A methionine on a loop between helical stretches marks this site on the TnpV protein from Lacrimispora. The binder is a 93-residue, four-helix minibinder.

Target sequence: MMDKEMIQTVLTEEKREYYTDPDSGLRCFDENELTYVEEPESGIFYPNIVMEESEQSLSKWGMMRLNYIKDHKNVLWSELTLTMKLYQHCLDVQEEALEMHQQLLEKRIEPYRHLQSEDYFTYLQTLNNMINQVDEIVANELIYV

Starting binder: MSAEERALRRALSRLSRAALFALWLLRRGGDPREILELLEKRFGESENRLDRSFVEQFREAVEDDDDDDGEEVRKMLRNAINNARLLIRAIAR

Co-folded model of the target and the binder:
């Protein structure tokens, strides 16, 4: 394995020439063209790697679920955090909420579609009212439970 | 921030760095089984339930990687990092 030397570097306790990073205050050493930074609790040195951002993040509904669990569902919060499932749970709820919102809105706006060409201003007011109503339904059905 | 929240934040930071390292090793052709050995040695017998859960999920991903392409393992690691970042941010708020 090309990276066996890097795995061995993490596993070994060989003596190295350490220095302190002036910005972080953490102990470091350089080996194999990498900088290794000490994790203070464990004393293990890890390569200083910057992870690219995730392609998938929570949007409005997922963040609403997160905040609700944190504030109002202490047992669920504890279970999800201790099992590393919080992100996936909020993401699943987010996807369900988006689907429900789309389906409910399409059904509720259907009687008023003619206004789009006949009275555009009234159409926009009606659409905004329907969106707000559907938002409340989705939140009560999927977020605030 | 309470003492419990600081301990959780430290554990999440520790696991995020371990997950980043594992993902980096995989991208460079690292053997998932050798990486699992590293993680089991470091976290497998930890008193911290979060550490043990991380190693268990990694082990399951290695076992579920039917095509040996590493995708299940990389997916598990990305999810672990996203979970840690989300929770650290939520604790800070």
């Amino acid at each position: 394995m090309m990276d066996k030397e890097m795995i061995q570097t993490v596993l070994t306790e060989e003596k190295r020439e350490y220095y302190t990073d002036p910005d972080s205050g953490l102990r470091c050493f350089d080996e194999n063209e990498l900088t290794y930074v000490e994790e203070p609790e464990s004393g293990i040195f890890y390569p200083n790697i910057v992870m690219e951002e995730s392609e998938q993040s929570l949007s409005k509904w997922g963040m609403m679920r997160l905040n609700y669990i944190k504030d109002h569902k202490n047992v669920l919060w504890s279970e999800l955090t201790l099992t590393m499932k919080l992100y996936q749970h909020c993401l699943d709820v987010q996807e369900e909420a988006l689907e429900m919102h789309q389906q409910l809105l399409e059904k509720r706006i259907e009687p008023y579609r003619h206004l789009q060409s006949e009275d555009y201003f009234t159409y926009l007011q009606t659409l905004n009212n329907m969106i707000n109503q559907v938002d409340e339904i989705v939140a009560n059905e999927l977020i605030y439970v | 921030m309470s003492a419990e929240e600081r301990a959780l934040r430290r554990a999440l930071s520790r696991l995020s760095r371990a997950a980043l390292f594992a993902l980096w090793l995989l991208r460079r052709g690292g053997d998932p089984r050798e990486i699992l050995e590293l993680l089991e040695k470091r976290f497998g017998e930890s008193e911290n339930r979060l550490d043990r859960s991380f190693v268990e999920q990694f082990r399951e991903a290695v076992e579920d990687d039917d095509d040996d392409d590493g995708e299940e393992v990389r997916k598990m690691l990305r999810n672990a990092i996203n979970n840690a970042r989300l929770l650290i941010r939520a604790i800070a708020r």

That methionine, target M84, meets binder helices 3 and 4, with helix 4 also covering target W77, L86 and Y87. Helices 1 and 2 lie against target V10, Y46 and M51, near the target's acidic E39 and E41. All structures here, and all verdicts on binding, are computed rather than measured.

## Design 1: L20Q and N83L

My read on L20Q with N83L is a predicted loss in affinity. L20 in helix 1 rests on target M51, while N83 in helix 4 hydrogen-bonds to the backbone of target L86 and Y87. Leucine's side chain cannot make those bonds, a plausible cost, but the variant cannot be placed reliably.

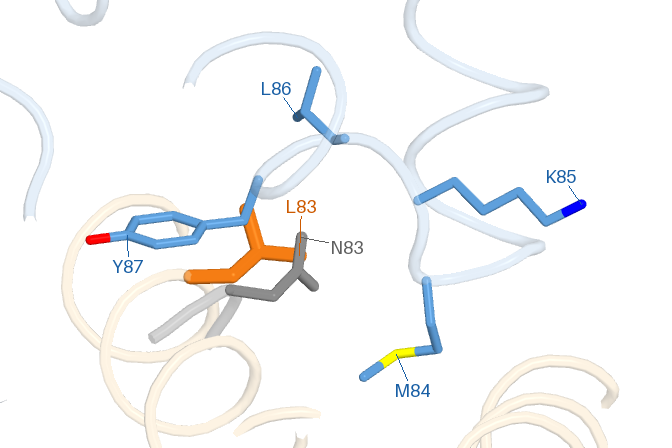
N83L is shown with the old side chain gray, the new one orange, and target M84, K85, L86 and Y87 blue. Only one of the repeated predictions is pictured each time, with dashes for its possible hydrogen bonds; the text goes by what most predictions agree on, which may be fewer bonds.

## Design 2: G29W and N79Y

With G29W and N79Y, the binder is predicted to rank below the running best. Loop residue G29 grazes target D3, and N79 in helix 4 grazes target Y87 and Q88. Large rings may crowd these margins, though there is no dependable pose to check.

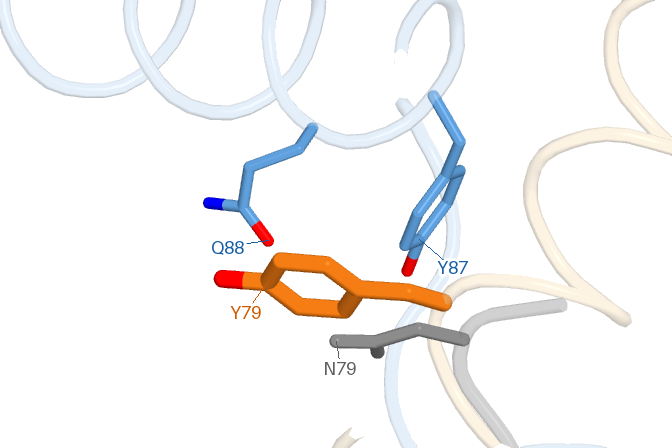
N79Y is laid onto the earlier pose beside target Y87 and Q88.

## Design 3: A80S

Provided A80S is present, the binder's hold is expected to tighten greatly. Both side chains only brush target M84 from helix 4, so local contacts do not explain the gain. Elsewhere, binder L20 and L23 reach target E53 and binder F21 reaches target M51, suggesting an indirect effect on packing. A80S carries forward.

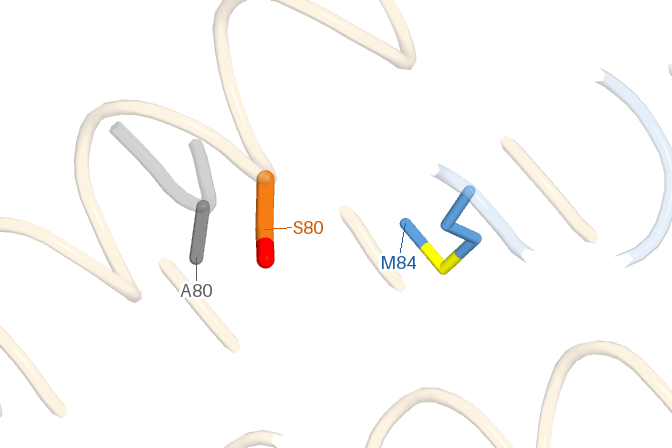
A80S appears beside target M84.

## Design 4: S13E and N83L

The binder bearing S13E and N83L is predicted to stick far worse than the running best. S13 in helix 1 has no stable partner, whereas replacing N83 again removes a side chain that bonds to the target backbone. No reliable pose emerges. N83L is the common suspect, though never tested alone.

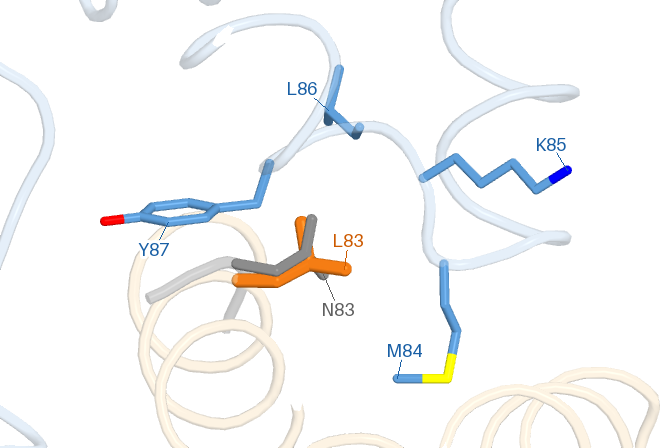
N83L appears with target M84, K85, L86 and Y87.

## Design 5: R14E and A90E

I read R14E with A90E as a predicted gain in affinity. The pose shifts, and position 14 in helix 1 trades a salt bridge with target E41 for hydrogen bonds to target S42 and Y46, despite the like charge of target E39. E90 in helix 4 adds a salt bridge to target K70, and binder R17 gains backbone bonds to the target. Either change could be responsible, and both are kept.

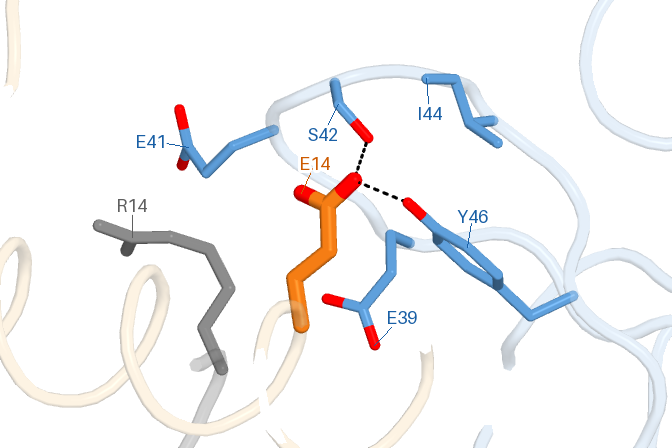
R14E is drawn among target E39, E41, S42, I44 and Y46.

## Design 6: L50S and Q57N

With L50S and Q57N, the binder is expected to rank above the running best. In helix 3, S50 stays against target M84 and adds a hydrogen bond to the backbone of target T81. The shorter N57 preserves the bond to target T83. Small polar groups seem to suit this accessible backbone, and both changes carry forward.

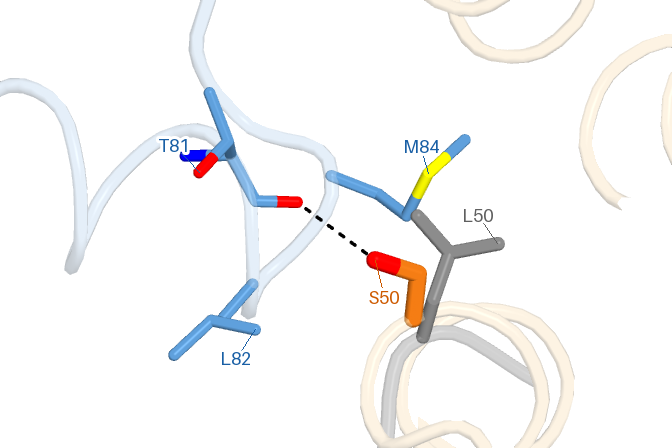
L50S appears with target T81, L82 and M84.

## Design 7: L20Q

With L20Q present, the binder's modelled hold stays about the same. Glutamine still lies against target M51 and adds a hydrogen bond to its backbone, perhaps only repaying the cost of shedding water. This points further toward N83L as the problem in design 1. Binder L20 stays.

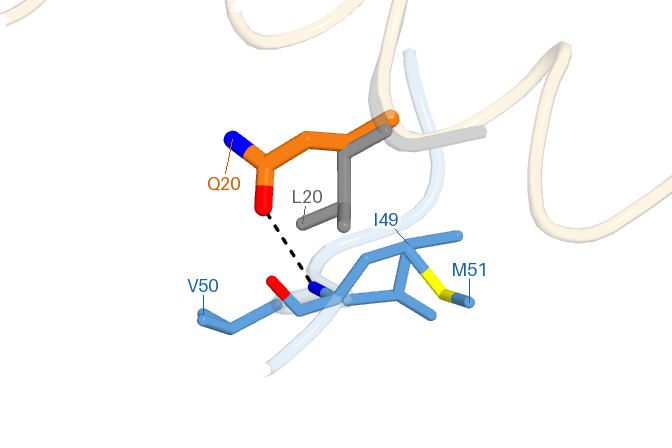
L20Q is shown beside target I49, V50 and M51.

## Design 8: R28Y and R93E

The binder bearing R28Y and R93E is computed to stick much worse than the running best. R28 in helix 1 forms a salt bridge with target D3, and terminal R93 hydrogen-bonds to target N67. Neither replacement finds a steady partner, even though glutamate might seem suited to nearby target K70.

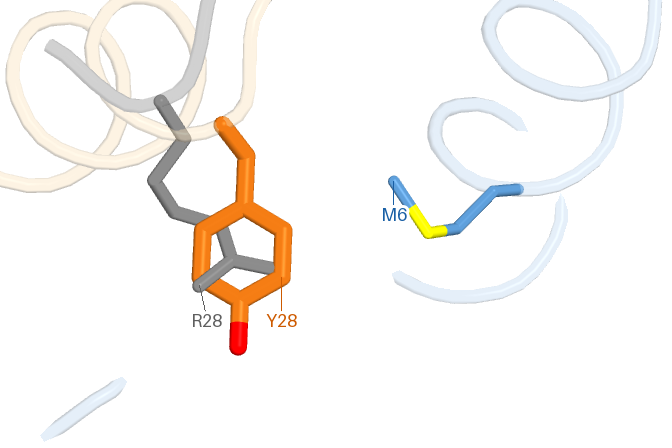
R28Y is shown with target M6, the old binder laid onto the new pose.

## Design 9: E14Y and R85M

My read on E14Y with R85M is a large predicted loss in affinity. Tyrosine replaces the carboxylate bonded to target S42 and Y46, and methionine removes a helix 4 positive charge near target E55. Either could matter, but the pose is too uncertain to tell.

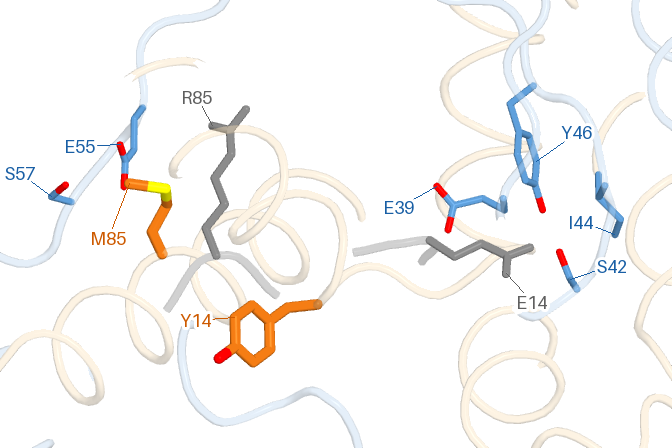
E14Y and R85M are laid onto the earlier pose with target E39, S42, I44, Y46, E55 and S57.

## Design 10: A11D and E14F

With A11D and E14F, the binder is predicted to rank far below the running best. Position 11 in helix 1, previously without a partner, now puts negative charge near target E41. F14 keeps the packing against target E39 and Y46 but loses the hydrogen bonds. Repulsion and lost bonds may both contribute.

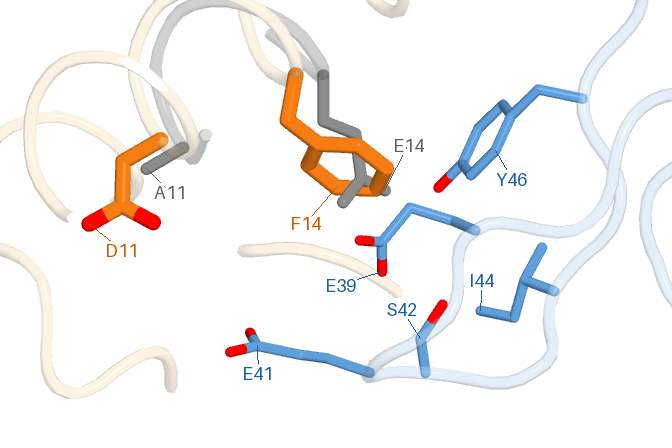
E14F and A11D appear with target E39, E41, S42, I44 and Y46.

## Design 11: R10L and R78H

Provided R10L and R78H are present, the hold is expected to loosen sharply. R10 in helix 1 only skims target E39 and E41, as R78 in helix 4 skims target E53. The variant has no trustworthy pose, but these arginines may offer longer-range attraction to the acidic surface.

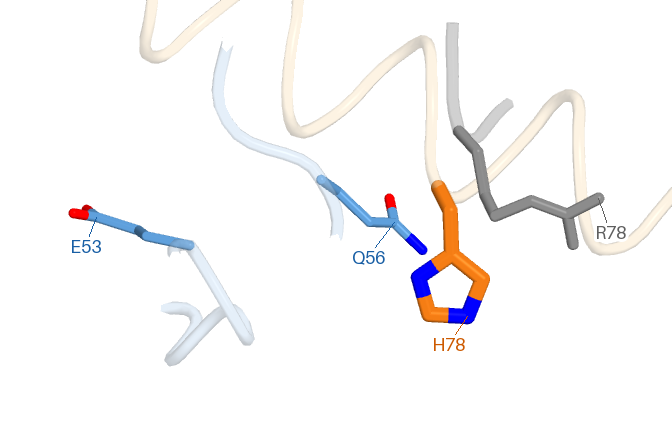
R78H is drawn with target E53 and Q56.

## Design 12: N82G

The binder bearing N82G is predicted to stick about as well as the running best. Glycine gives up most of this helix 4 position's contact with target Y87, which therefore seems dispensable here. The salt bridge to target E55 passes from binder R89 to R85. The change is not kept.

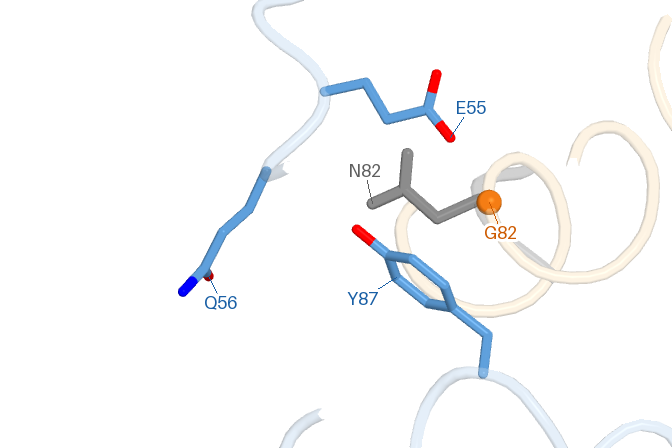
N82G appears with target E55, Q56 and Y87.

## Design 13: E14I and L25F

I read E14I with L25F as a predicted loss in affinity. Isoleucine loses the bonds to target S42 and Y46 and finds no lasting contact. Farther along helix 1, F25 meets target D3 and I7 just as leucine does. Position 14 shows the clearer damage, though neither change is isolated.

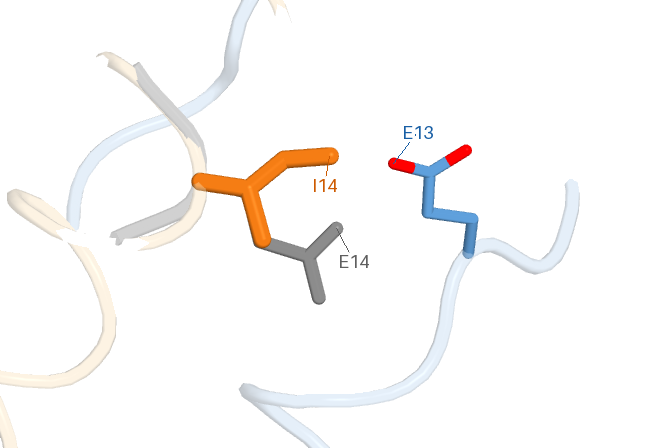
E14I is shown with target E13, the old binder laid onto the new pose.

## Design 14: E14T and L15T

With E14T and L15T, the binder is expected to rank above the running best. T14 settles against target E41 and S42, while T15 retains leucine's contact with target M84. Binder L8 and L12 gain packing on target T81 and M84, respectively. That packing and reduced repulsion from target E39 may outweigh the polar bonds lost at binder positions 14 and 17. Both changes carry forward.

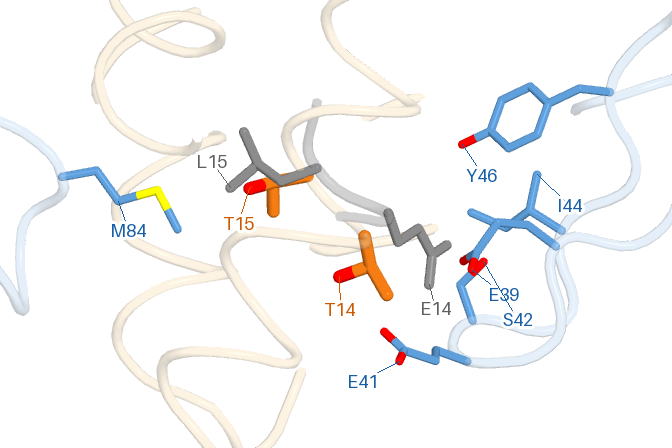
E14T and L15T appear with target E39, E41, S42, I44, Y46 and M84.

## Design 15: A18W and R42M

Once A18W and R42M are present, the modelled hold loosens. A18 in helix 1 grazes target Y46, yet tryptophan finds no steady contact. R42 in helix 2 bonds to the backbone of target V10, pairs with target E13 and lies on target I44. Methionine does none of this, a plausible source of the loss.

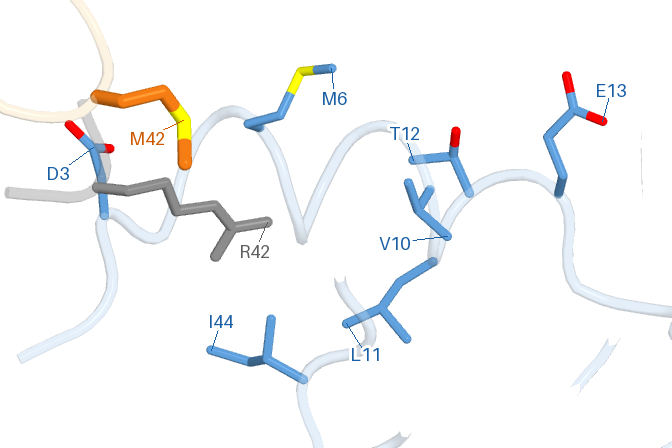
R42M is drawn with target D3, M6, V10, L11, T12, E13 and I44.

## Design 16: L8A and K41F

The binder bearing L8A and K41F is predicted to stick far worse than the running best. Alanine in helix 1 no longer reaches target T81, and phenylalanine in helix 2 only brushes target L11, where lysine packs. Both changes thin the packing, which may explain the drop.

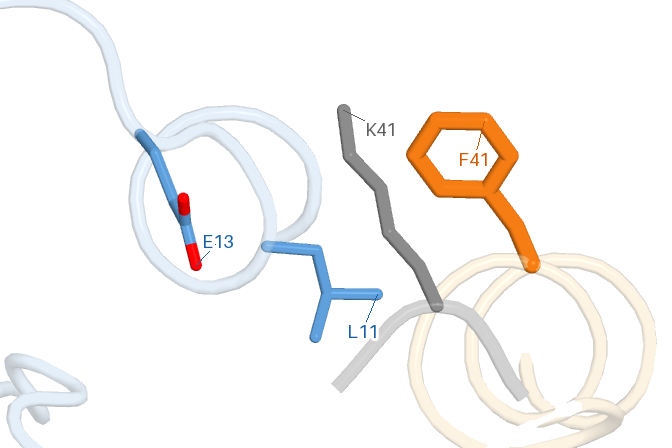
K41F appears beside target L11 and E13.

## Design 17: L25V

My read on L25V is a predicted loss in affinity. Valine still touches target D3 and I7, so its partners do not explain the result. Shorter and less favorable in a helix, it may unsettle the fit, as binder T14, T15 and R42 each lose a contact.

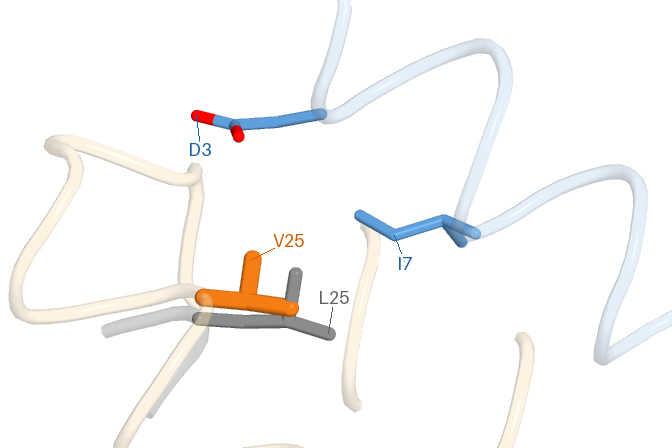
L25V is shown with target D3 and I7.

## Design 18: R17Q and S50L

With R17Q and S50L, the binder is computed to rank far below the running best. R17 in helix 1 lies against target E39 and Y46, whereas neutral glutamine scarcely reaches the latter. L50 packs against target L82 and M84 but forfeits serine's backbone bond, now to target L82. This fits design 6, though both comparisons involve paired changes.

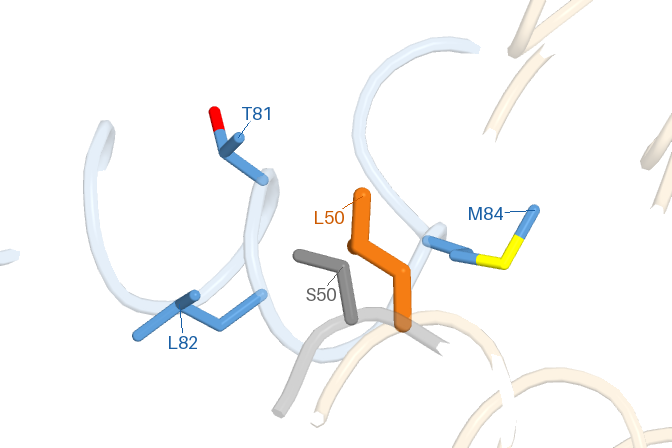
S50L appears with target T81, L82 and M84.

## Design 19: R27Y and N82H

Provided R27Y and N82H are present, the hold is expected to loosen greatly. Y27 in helix 1 loses arginine's salt bridge to target E53. H82 rests on target E55 and Y87 but lacks asparagine's bond to the backbone of target Q56. The pose shifts, perhaps because these polar links help position the binder.

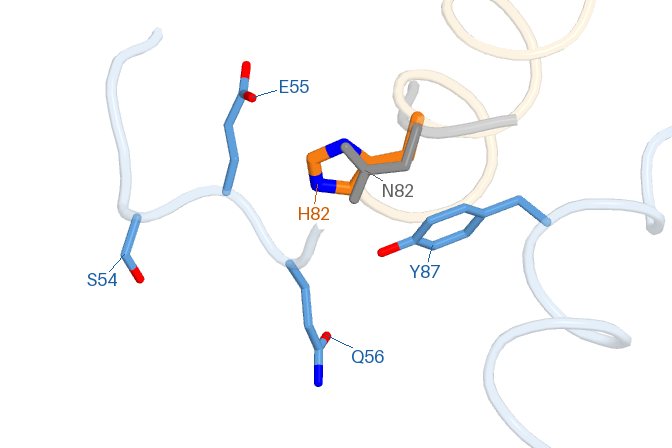
N82H is drawn with target S54, E55, Q56 and Y87.

## What the target wants

Design 14 is best overall and is predicted to bind far better than the start, carrying R14T, L15T, L50S, Q57N, A80S and A90E.

Final binder: MSAEERALRRALSTTSRAALFALWLLRRGGDPREILELLEKRFGESENRSDRSFVENFREAVEDDDDDDGEEVRKMLRNSINNARLLIREIAR

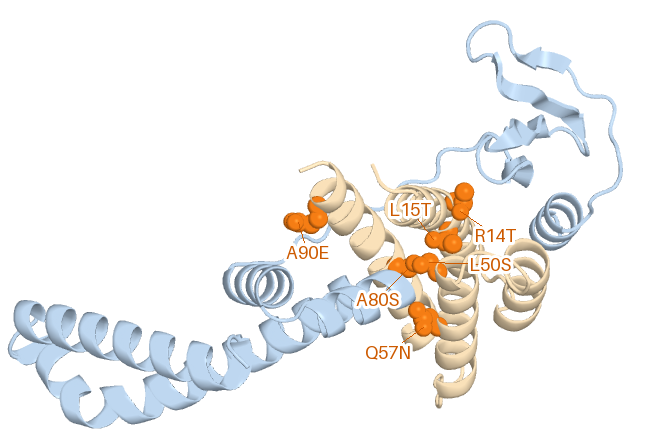
The final complex shows the target pale blue, the binder pale orange, and side chains that differ from the start as orange spheres.

The predictions favor two hydrophobic patches. Binder F21, W24, L25 and L38 cover the target's first helix and its Y46 to M51 stretch, while binder L86 and L87 cover target L58, L66, W77 and L86. Binder L8 and L12 extend this packing to target T81 and M84. Most of these roles rest on modelled contacts alone.

Around those patches, the predictions favor compact polar binder residues: S50, N57 and N83 for backbone bonds, T14 beside the acidic patch, and S80, the only gain traced to a single change. Charges pair at the rim, with binder R27, R28, R42 and E90 meeting target E53, D3, E13 and K70, respectively.

On evidence mostly from paired changes, the predictions disfavor stripping those arginines, placing large hydrophobic residues at binder position 14, putting leucine at 83, or shortening binder L8 or L25.